User: A tyrosine sits on a helix of my target, an arsenate reductase-like glutaredoxin family protein from Lacinutrix venerupis. What does a minibinder need around it?

Target: MNTMVTNEKETVLYYNSETSLGKQSLPYTESSQQSIKTIDVSKTKITGTEWANITSKLNITISELVDQDHPDYKKNYGDAVNLSEDDWIKILTANPETLSYSILVVNKDFHLIKSPSQIAKLLEKEDSNFDARNKD

Starting binder: MDRKEFLRENFDVTAEYLKEFLKNGEFDKVRDIMKEFYLAFLDDPEAMFRFISLMGPLVFKYGDKNIREFFSFLVKRFLKRLSQ

This is the structural model for those sequences.
């Protein structure tokens, strides 16, 4: 079996196409020689279980992913206090448009992407590892 | 006419649109076009160098930090590909 064609599930981008960072993240991955699965969370439902797994792998709280200045957040949750982890999961699940950051999964390692330069560095490193394995 | 030939034949016209998009701050449109040219010319170094030569001055004169970084990312990847 040709191992070069089996790497699709090892690299996944979660992004929000309604944000500047999401829009900037996508072309980096689309320019890759590797097949990168892309999931636009504003168009594809992500379950609360999946969000819980993502944030556990990132070792962050879910509140860190939520844009609390987003109009939909302020409208529905602006007065909320003392929210639990389950509350944040429900908020993000019901309002995926509030996702602030991109998430890149490389070789089952989850990376929180807060700027385009972070995704560029990760993809450059992965391209080098990919080329080294397949050229030699 | 395939997409590579279309892009090549419309290179100068596309460059004028790219310049105006950069001057107007429409960087998402520029990123999409840069990605399309990059993918179209991976196997055509002459066309890729022409693209880089045209885009470089425009991106550094009119672009923001993020578009310059994306351009640099594409150039770095292309040059690494040539060295192999």

Advisor: Target Tyr28 lies in a mostly helical site, facing the binder's helices 2 and 4. Every structure and outcome here is computed, not measured. Each trial mutates the incumbent, the best binder so far.

User: Tighter or looser binding after Leu39→Ser with Arg81→Tyr?

Advisor: Much looser, by prediction. Leu39 in helix 2 rests against target Ser31, and Arg81 in helix 4 grazes target Gln33. The variant has no reliable placement, and neither mutation can be blamed alone.

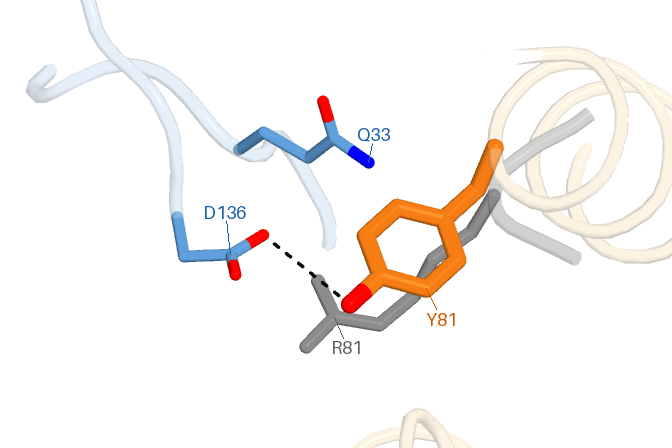
Arg81→Tyr near target Gln33 and Asp136, with the old side chain gray, the new orange and target residues blue. These views use one predicted model apiece and draw its polar contacts as dashes; a bond that most other predictions lack is treated as absent in the text.

User: In which direction does Lys80→Leu push binding?

Advisor: Downward, in the model. This helix 4 position trades a hydrogen bond to target Ser128 for contact with target Asp127, and other contacts with target Ser31 and Glu124 fade. A greasy side chain probably suits this acidic patch poorly.

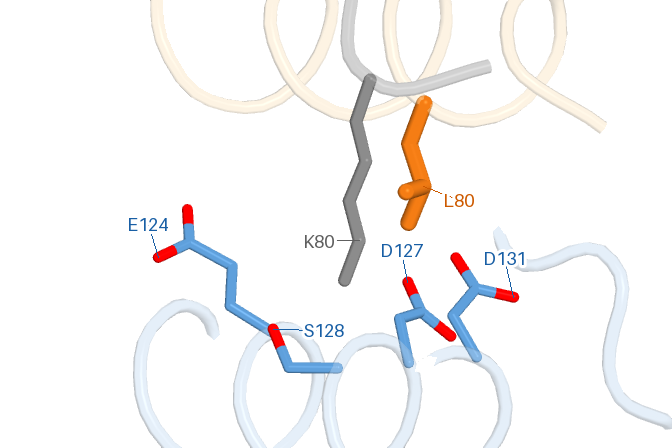
Lys80→Leu near target Glu124, Asp127, Ser128 and Asp131.

User: Evaluate Glu69→Phe with Arg77→Gly: better binder, worse or equivalent?

Advisor: A far worse predicted binder, with no dependable pose. In helix 4, Glu69 skims target Tyr28 and Ser117, while Arg77 hydrogen-bonds to target Ser31 and pairs with target Asp127. Glycine may loosen the helix, or phenylalanine may crowd the interface.

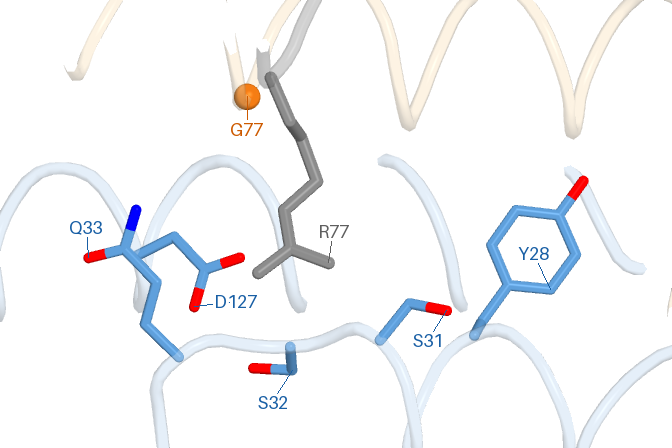
Arg77→Gly near target Tyr28, Ser31, Ser32 and Asp127.

User: Does Arg31→Val make this binder stickier?

Advisor: Yes, predicted stickier, and it becomes the incumbent. Both side chains lie against target Gln24 and Pro27. Binder Asp28 gains hydrogen bonds to target Ser20 and Gln24, though binder Asn66 loses its bond to Gln24. Compact valine may let helix 2 settle better.

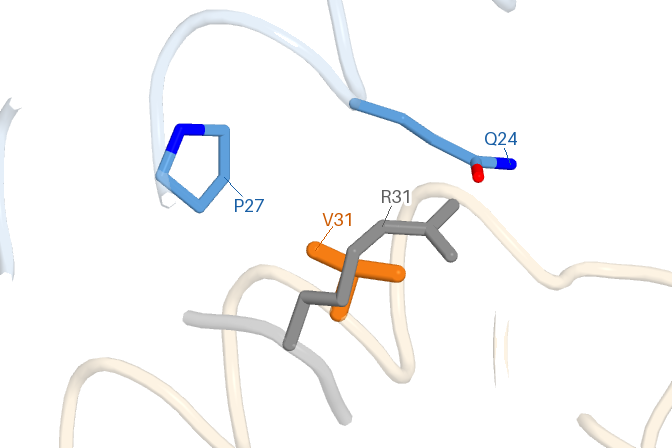
Arg31→Val near target Gln24 and Pro27.

User: Would Arg77→Gln hurt binding?

Advisor: No, it is predicted to help, and is kept. A salt bridge to target Asp127 gives way to a hydrogen bond with target Ser31's backbone, and binder Lys76 loses its bridge to target Glu124. The contacts don't readily explain the gain.

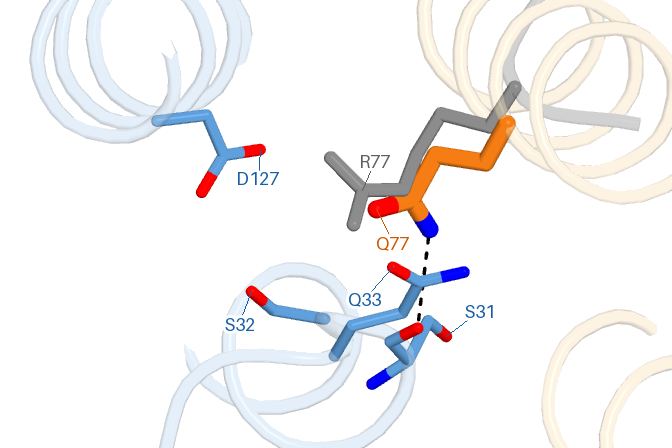
Arg77→Gln near target Ser31 and Asp127.

User: Tighter or looser after Asn66→Asp with Lys76→Arg?

Advisor: Predicted tighter, so both helix 4 mutations carry forward. Asp66 still touches target Pro116 and adds hydrogen bonds to target Ser117's side chain and backbone; carboxylates suit the exposed amides at a helix's start. Arg76 forms a salt bridge with target Glu124, which the lysine only brushed. Binder Gln77 loses its backbone partner. Either mutation could supply the gain.

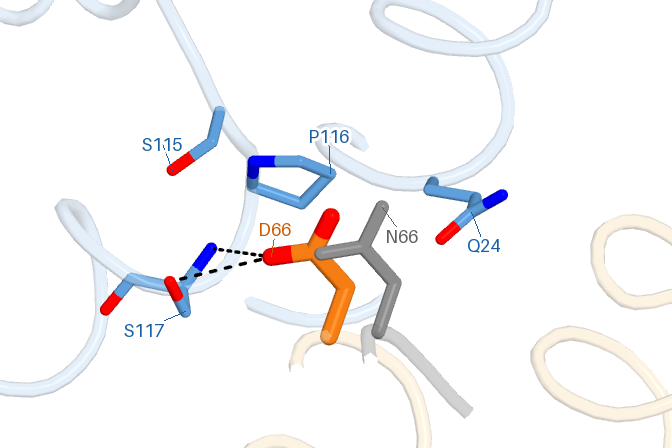
Asn66→Asp near target Pro116 and Ser117.

User: Which way does Lys35→Ala push binding?

Advisor: Sharply downward in the prediction, leaving no credible pose. Lys35 in helix 2 lies along target Pro27 and forms a salt bridge with target Glu30. Alanine lacks both the reach and the charge.

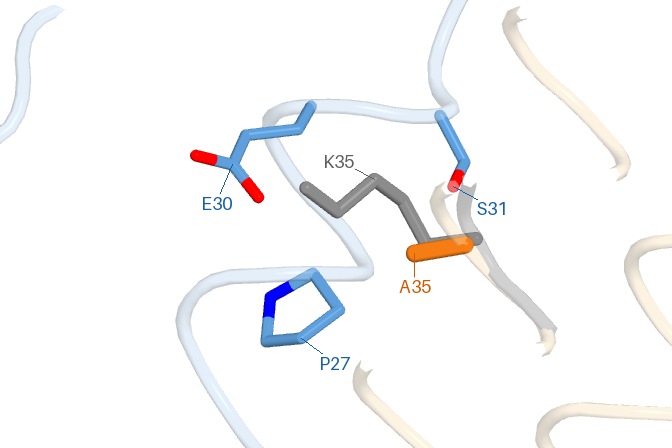
Lys35→Ala, overlaid on the incumbent's pose, near target Pro27 and Glu30.

User: How does Asp32→Pro compare?

Advisor: Equivalent by prediction, so the incumbent stays. Proline removes a negative charge near target Glu30 and touches target Pro27, but binder Asp28 loses its hydrogen bonds. The effects may cancel.

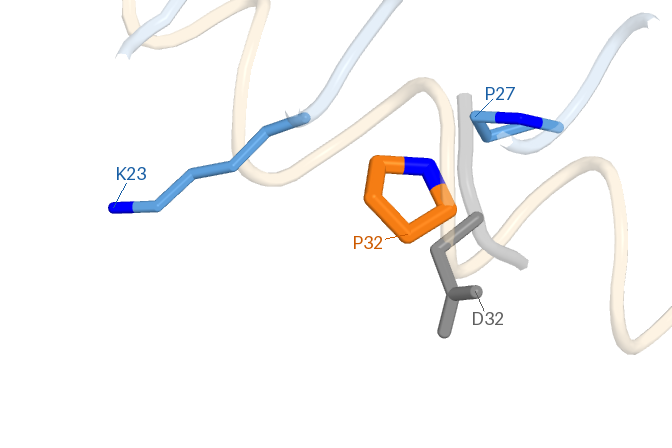
Asp32→Pro near target Lys23 and Pro27.

User: Is the binder stickier with Lys35→Ser and Glu69→Asp?

Advisor: No, far less sticky in the model, which finds no convincing placement. Serine cannot replace the bridge to target Glu30, and aspartate shortens a side chain touching target Ser117 and Ala120. Given the alanine result, losing Lys35 could be enough.

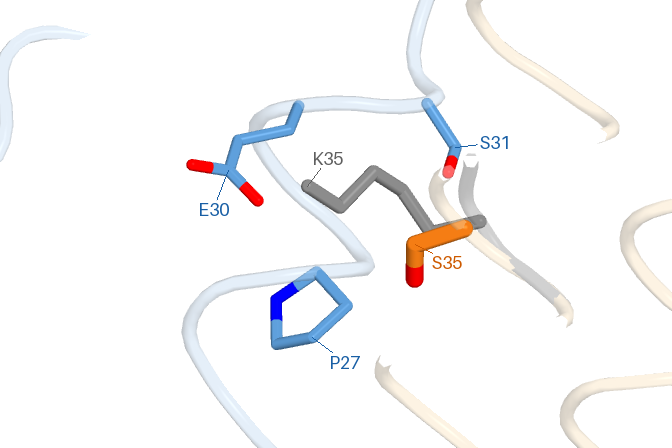
Lys35→Ser, overlaid on the incumbent's pose, near target Pro27 and Glu30.

User: Would Lys19→Glu with Ser72→Lys hurt?

Advisor: No, the predicted effect is negligible. These positions, in helices 1 and 4, make no lasting target contact before or after, although binder Asp66 and Glu69 each give up an interaction.

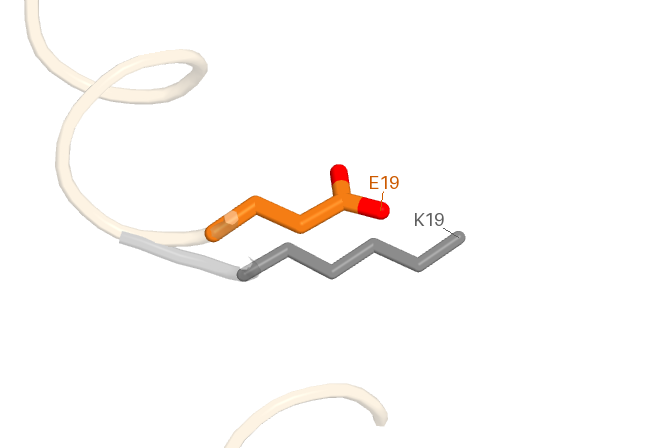
Lys19→Glu, with no target residue close enough to draw.

User: Tighter or looser after Glu26→Asp with Leu39→Asn?

Advisor: Much looser, as modelled. Loop position 26 stays off the target, while position 39 loses its light touch on target Glu30 and Ser31. Binder Asp28 also lets go of target Ser20 and Lys23. Leucine may support helix 2, but the pair isn't separated.

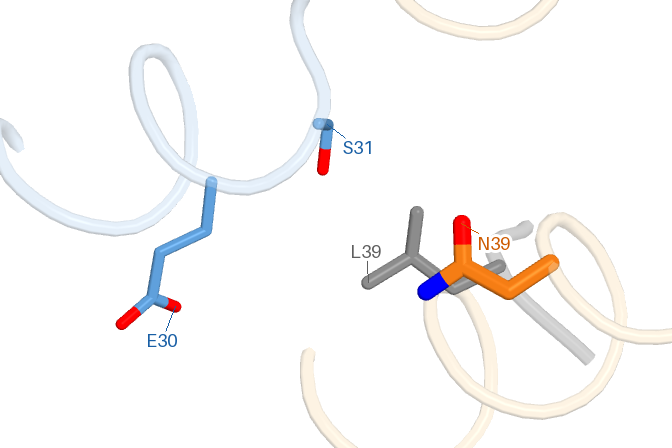
Leu39→Asn near target Glu30 and Ser31.

User: Where does Phe73→Val send binding?

Advisor: Steeply downward, with no trustworthy predicted pose. From helix 4, the ring spans target Tyr28, Ala120 and Glu124. Valine is probably too short to fill that space, and less suited to a helix.

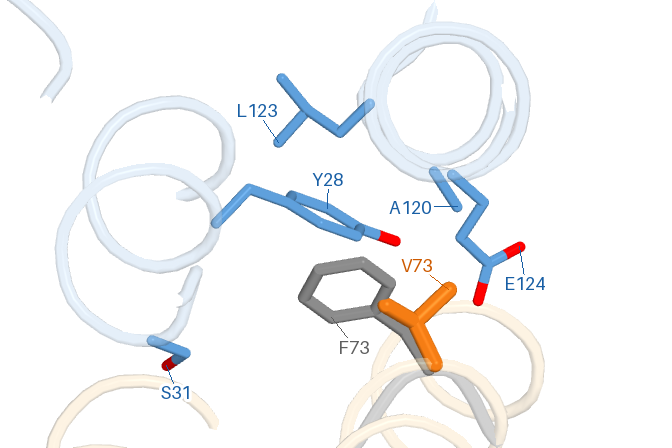
Phe73→Val, overlaid on the incumbent's pose, near target Tyr28, Ala120 and Glu124.

User: Evaluate Arg76→Leu.

Advisor: A worse predicted binder. Leucine loses the salt bridge and only grazes target Glu124, while contacts from binder Asp66, Glu69 and Phe73 slip. The charge pair plausibly steadies helix 4.

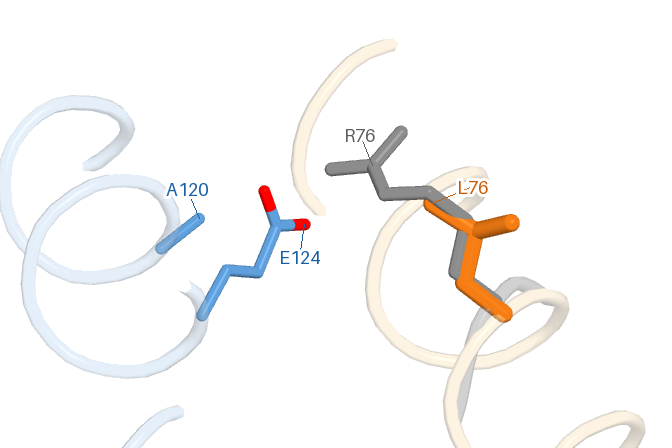
Arg76→Leu near target Ala120 and Glu124.

User: Does Lys80→Asn make it stickier?

Advisor: No, about equally sticky by prediction. In the incumbent, Lys80 pairs with target Asp127 and Asp131; asparagine holds neither. Those bridges seem dispensable, so leucine's earlier cost may reflect its greasiness more than the missing charge.

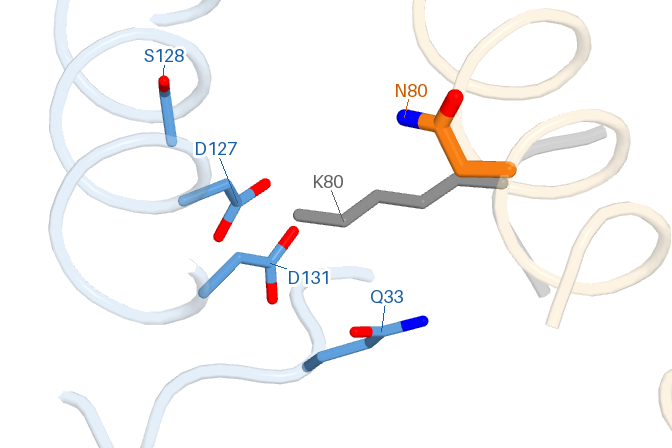
Lys80→Asn near target Asp127 and Asp131.

User: Would Leu79→Lys hurt?

Advisor: No real effect is expected. Neither side chain engages the target from this spot in helix 4.

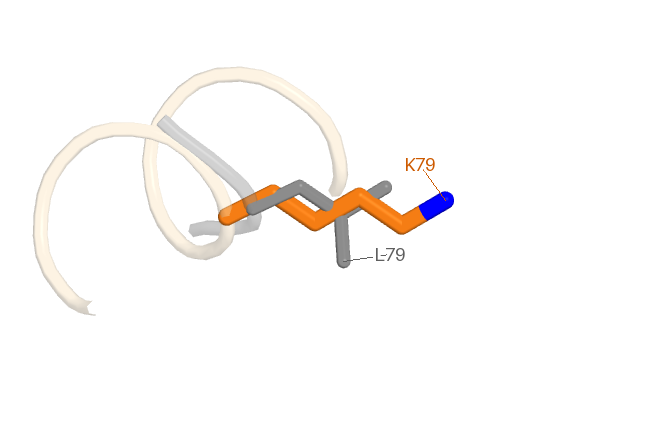
Leu79→Lys, with no target residue close enough to draw.

User: Tighter or looser after Leu39→Glu with Glu69→Lys?

Advisor: Predicted looser, with a shifted pose. Glu39 leaves the target, and Lys69 only skims target Tyr28 and Ser117, losing Ala120. Binder Asp32 gains a bridge to target Lys23, but binder Asp28 loses its hydrogen bonds. Either charge change could be responsible.

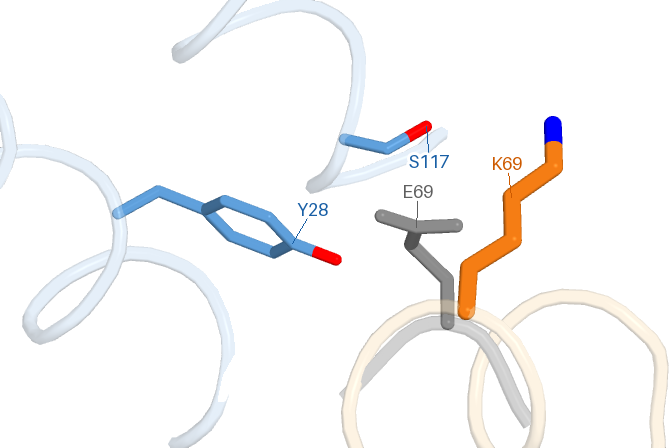
Glu69→Lys near target Tyr28 and Ser117, with the old binder overlaid on the new pose.

User: In which direction does Phe49→Asn push binding?

Advisor: Nowhere; the prediction stays put. This helix 3 position has no lasting target contact with either residue, though that says little about the binder's own stability.

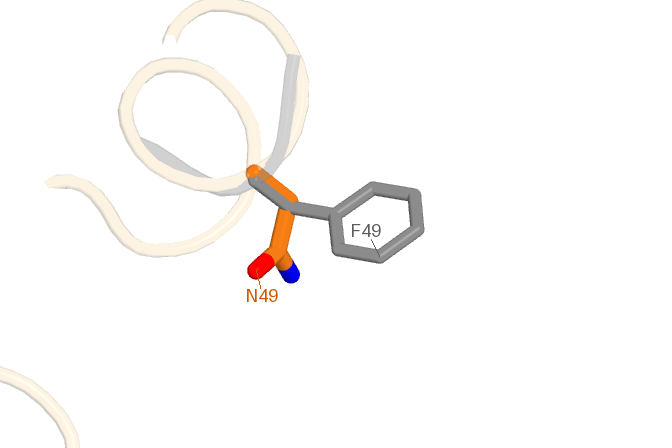
Phe49→Asn, with no target residue close enough to draw.

User: Better, worse or equivalent with Leu39→Asn and Phe70→Pro?

Advisor: Far worse in the model, with no reliable pose. Phe70 in helix 4 lies against target Pro27 and Tyr28, making a backbone hydrogen bond to the latter. Proline removes the ring and may kink the helix, but Asn39 also featured in an earlier large drop.

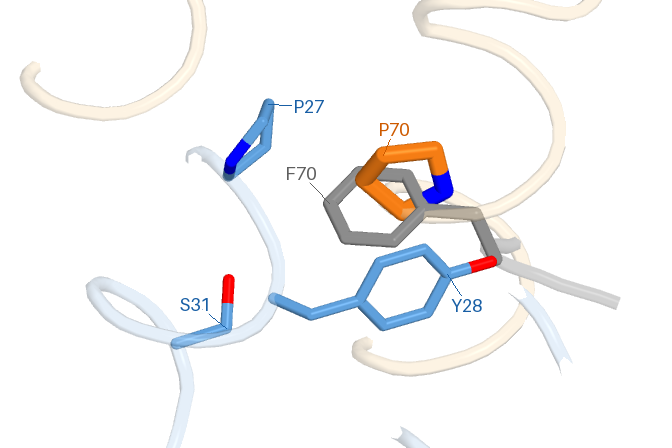
Phe70→Pro near target Pro27 and Tyr28.

User: Does Phe70→Leu make it stickier?

Advisor: No, it is predicted to be much less sticky. Leucine keeps the same target partners and backbone bond, yet binder Asp28 and Asp66 lose hydrogen bonds to target Gln24 and Ser117, despite new contacts elsewhere. The broad, flat ring probably seats the binder in a way leucine cannot.

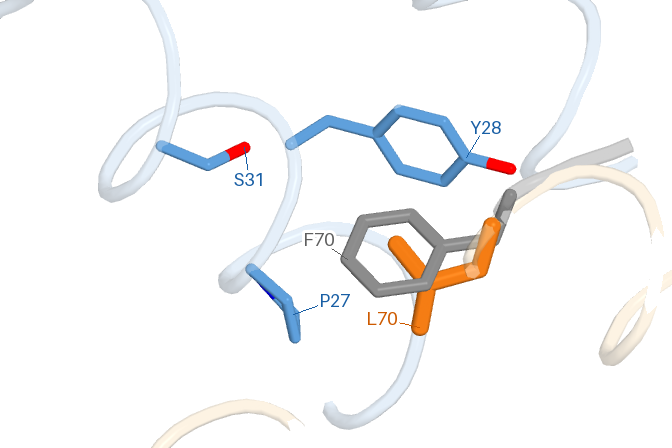
Phe70→Leu near target Pro27 and Tyr28.

User: Which design is best overall?

Advisor: The one carrying Arg31→Val, Asn66→Asp, Lys76→Arg and Arg77→Gln. Its modelled interface is confident, and its predicted binding is far better than the starting binder's.

Final binder: MDRKEFLRENFDVTAEYLKEFLKNGEFDKVVDIMKEFYLAFLDDPEAMFRFISLMGPLVFKYGDKDIREFFSFLVRQFLKRLSQ

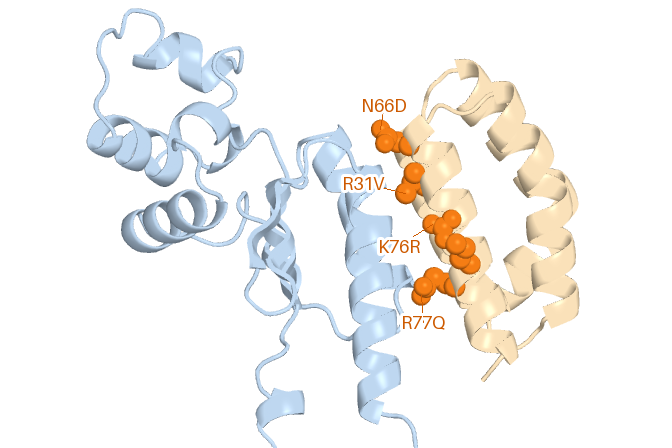
The final complex, target pale blue and binder pale orange, with side chains that differ from the start as orange spheres.

User: What does this target want from a binder?

Advisor: The predictions favor aromatic rings at binder positions 70 and 73 around target Tyr28, flanked by long positive side chains: Lys35 for target Glu30 and Arg76 for target Glu124. They also favor compact Val31 against target Gln24 and Pro27, and neutral, polar Gln77. Binder Asp66 fits target Ser117, though its benefit is never separated from Arg76's, and binder Asp28 bonds to target Ser20 and Gln24 but is never mutated.

They argue against smaller aliphatic replacements for either ring, short residues at 35, and leucine at 76 or 80. Binder Leu39 and Glu69 are safest kept, since every variant changing them loses predicted binding, though always alongside another mutation. Binder positions 19, 32, 49, 72 and 79 tolerate the changes tried, and 80 accepts polar asparagine.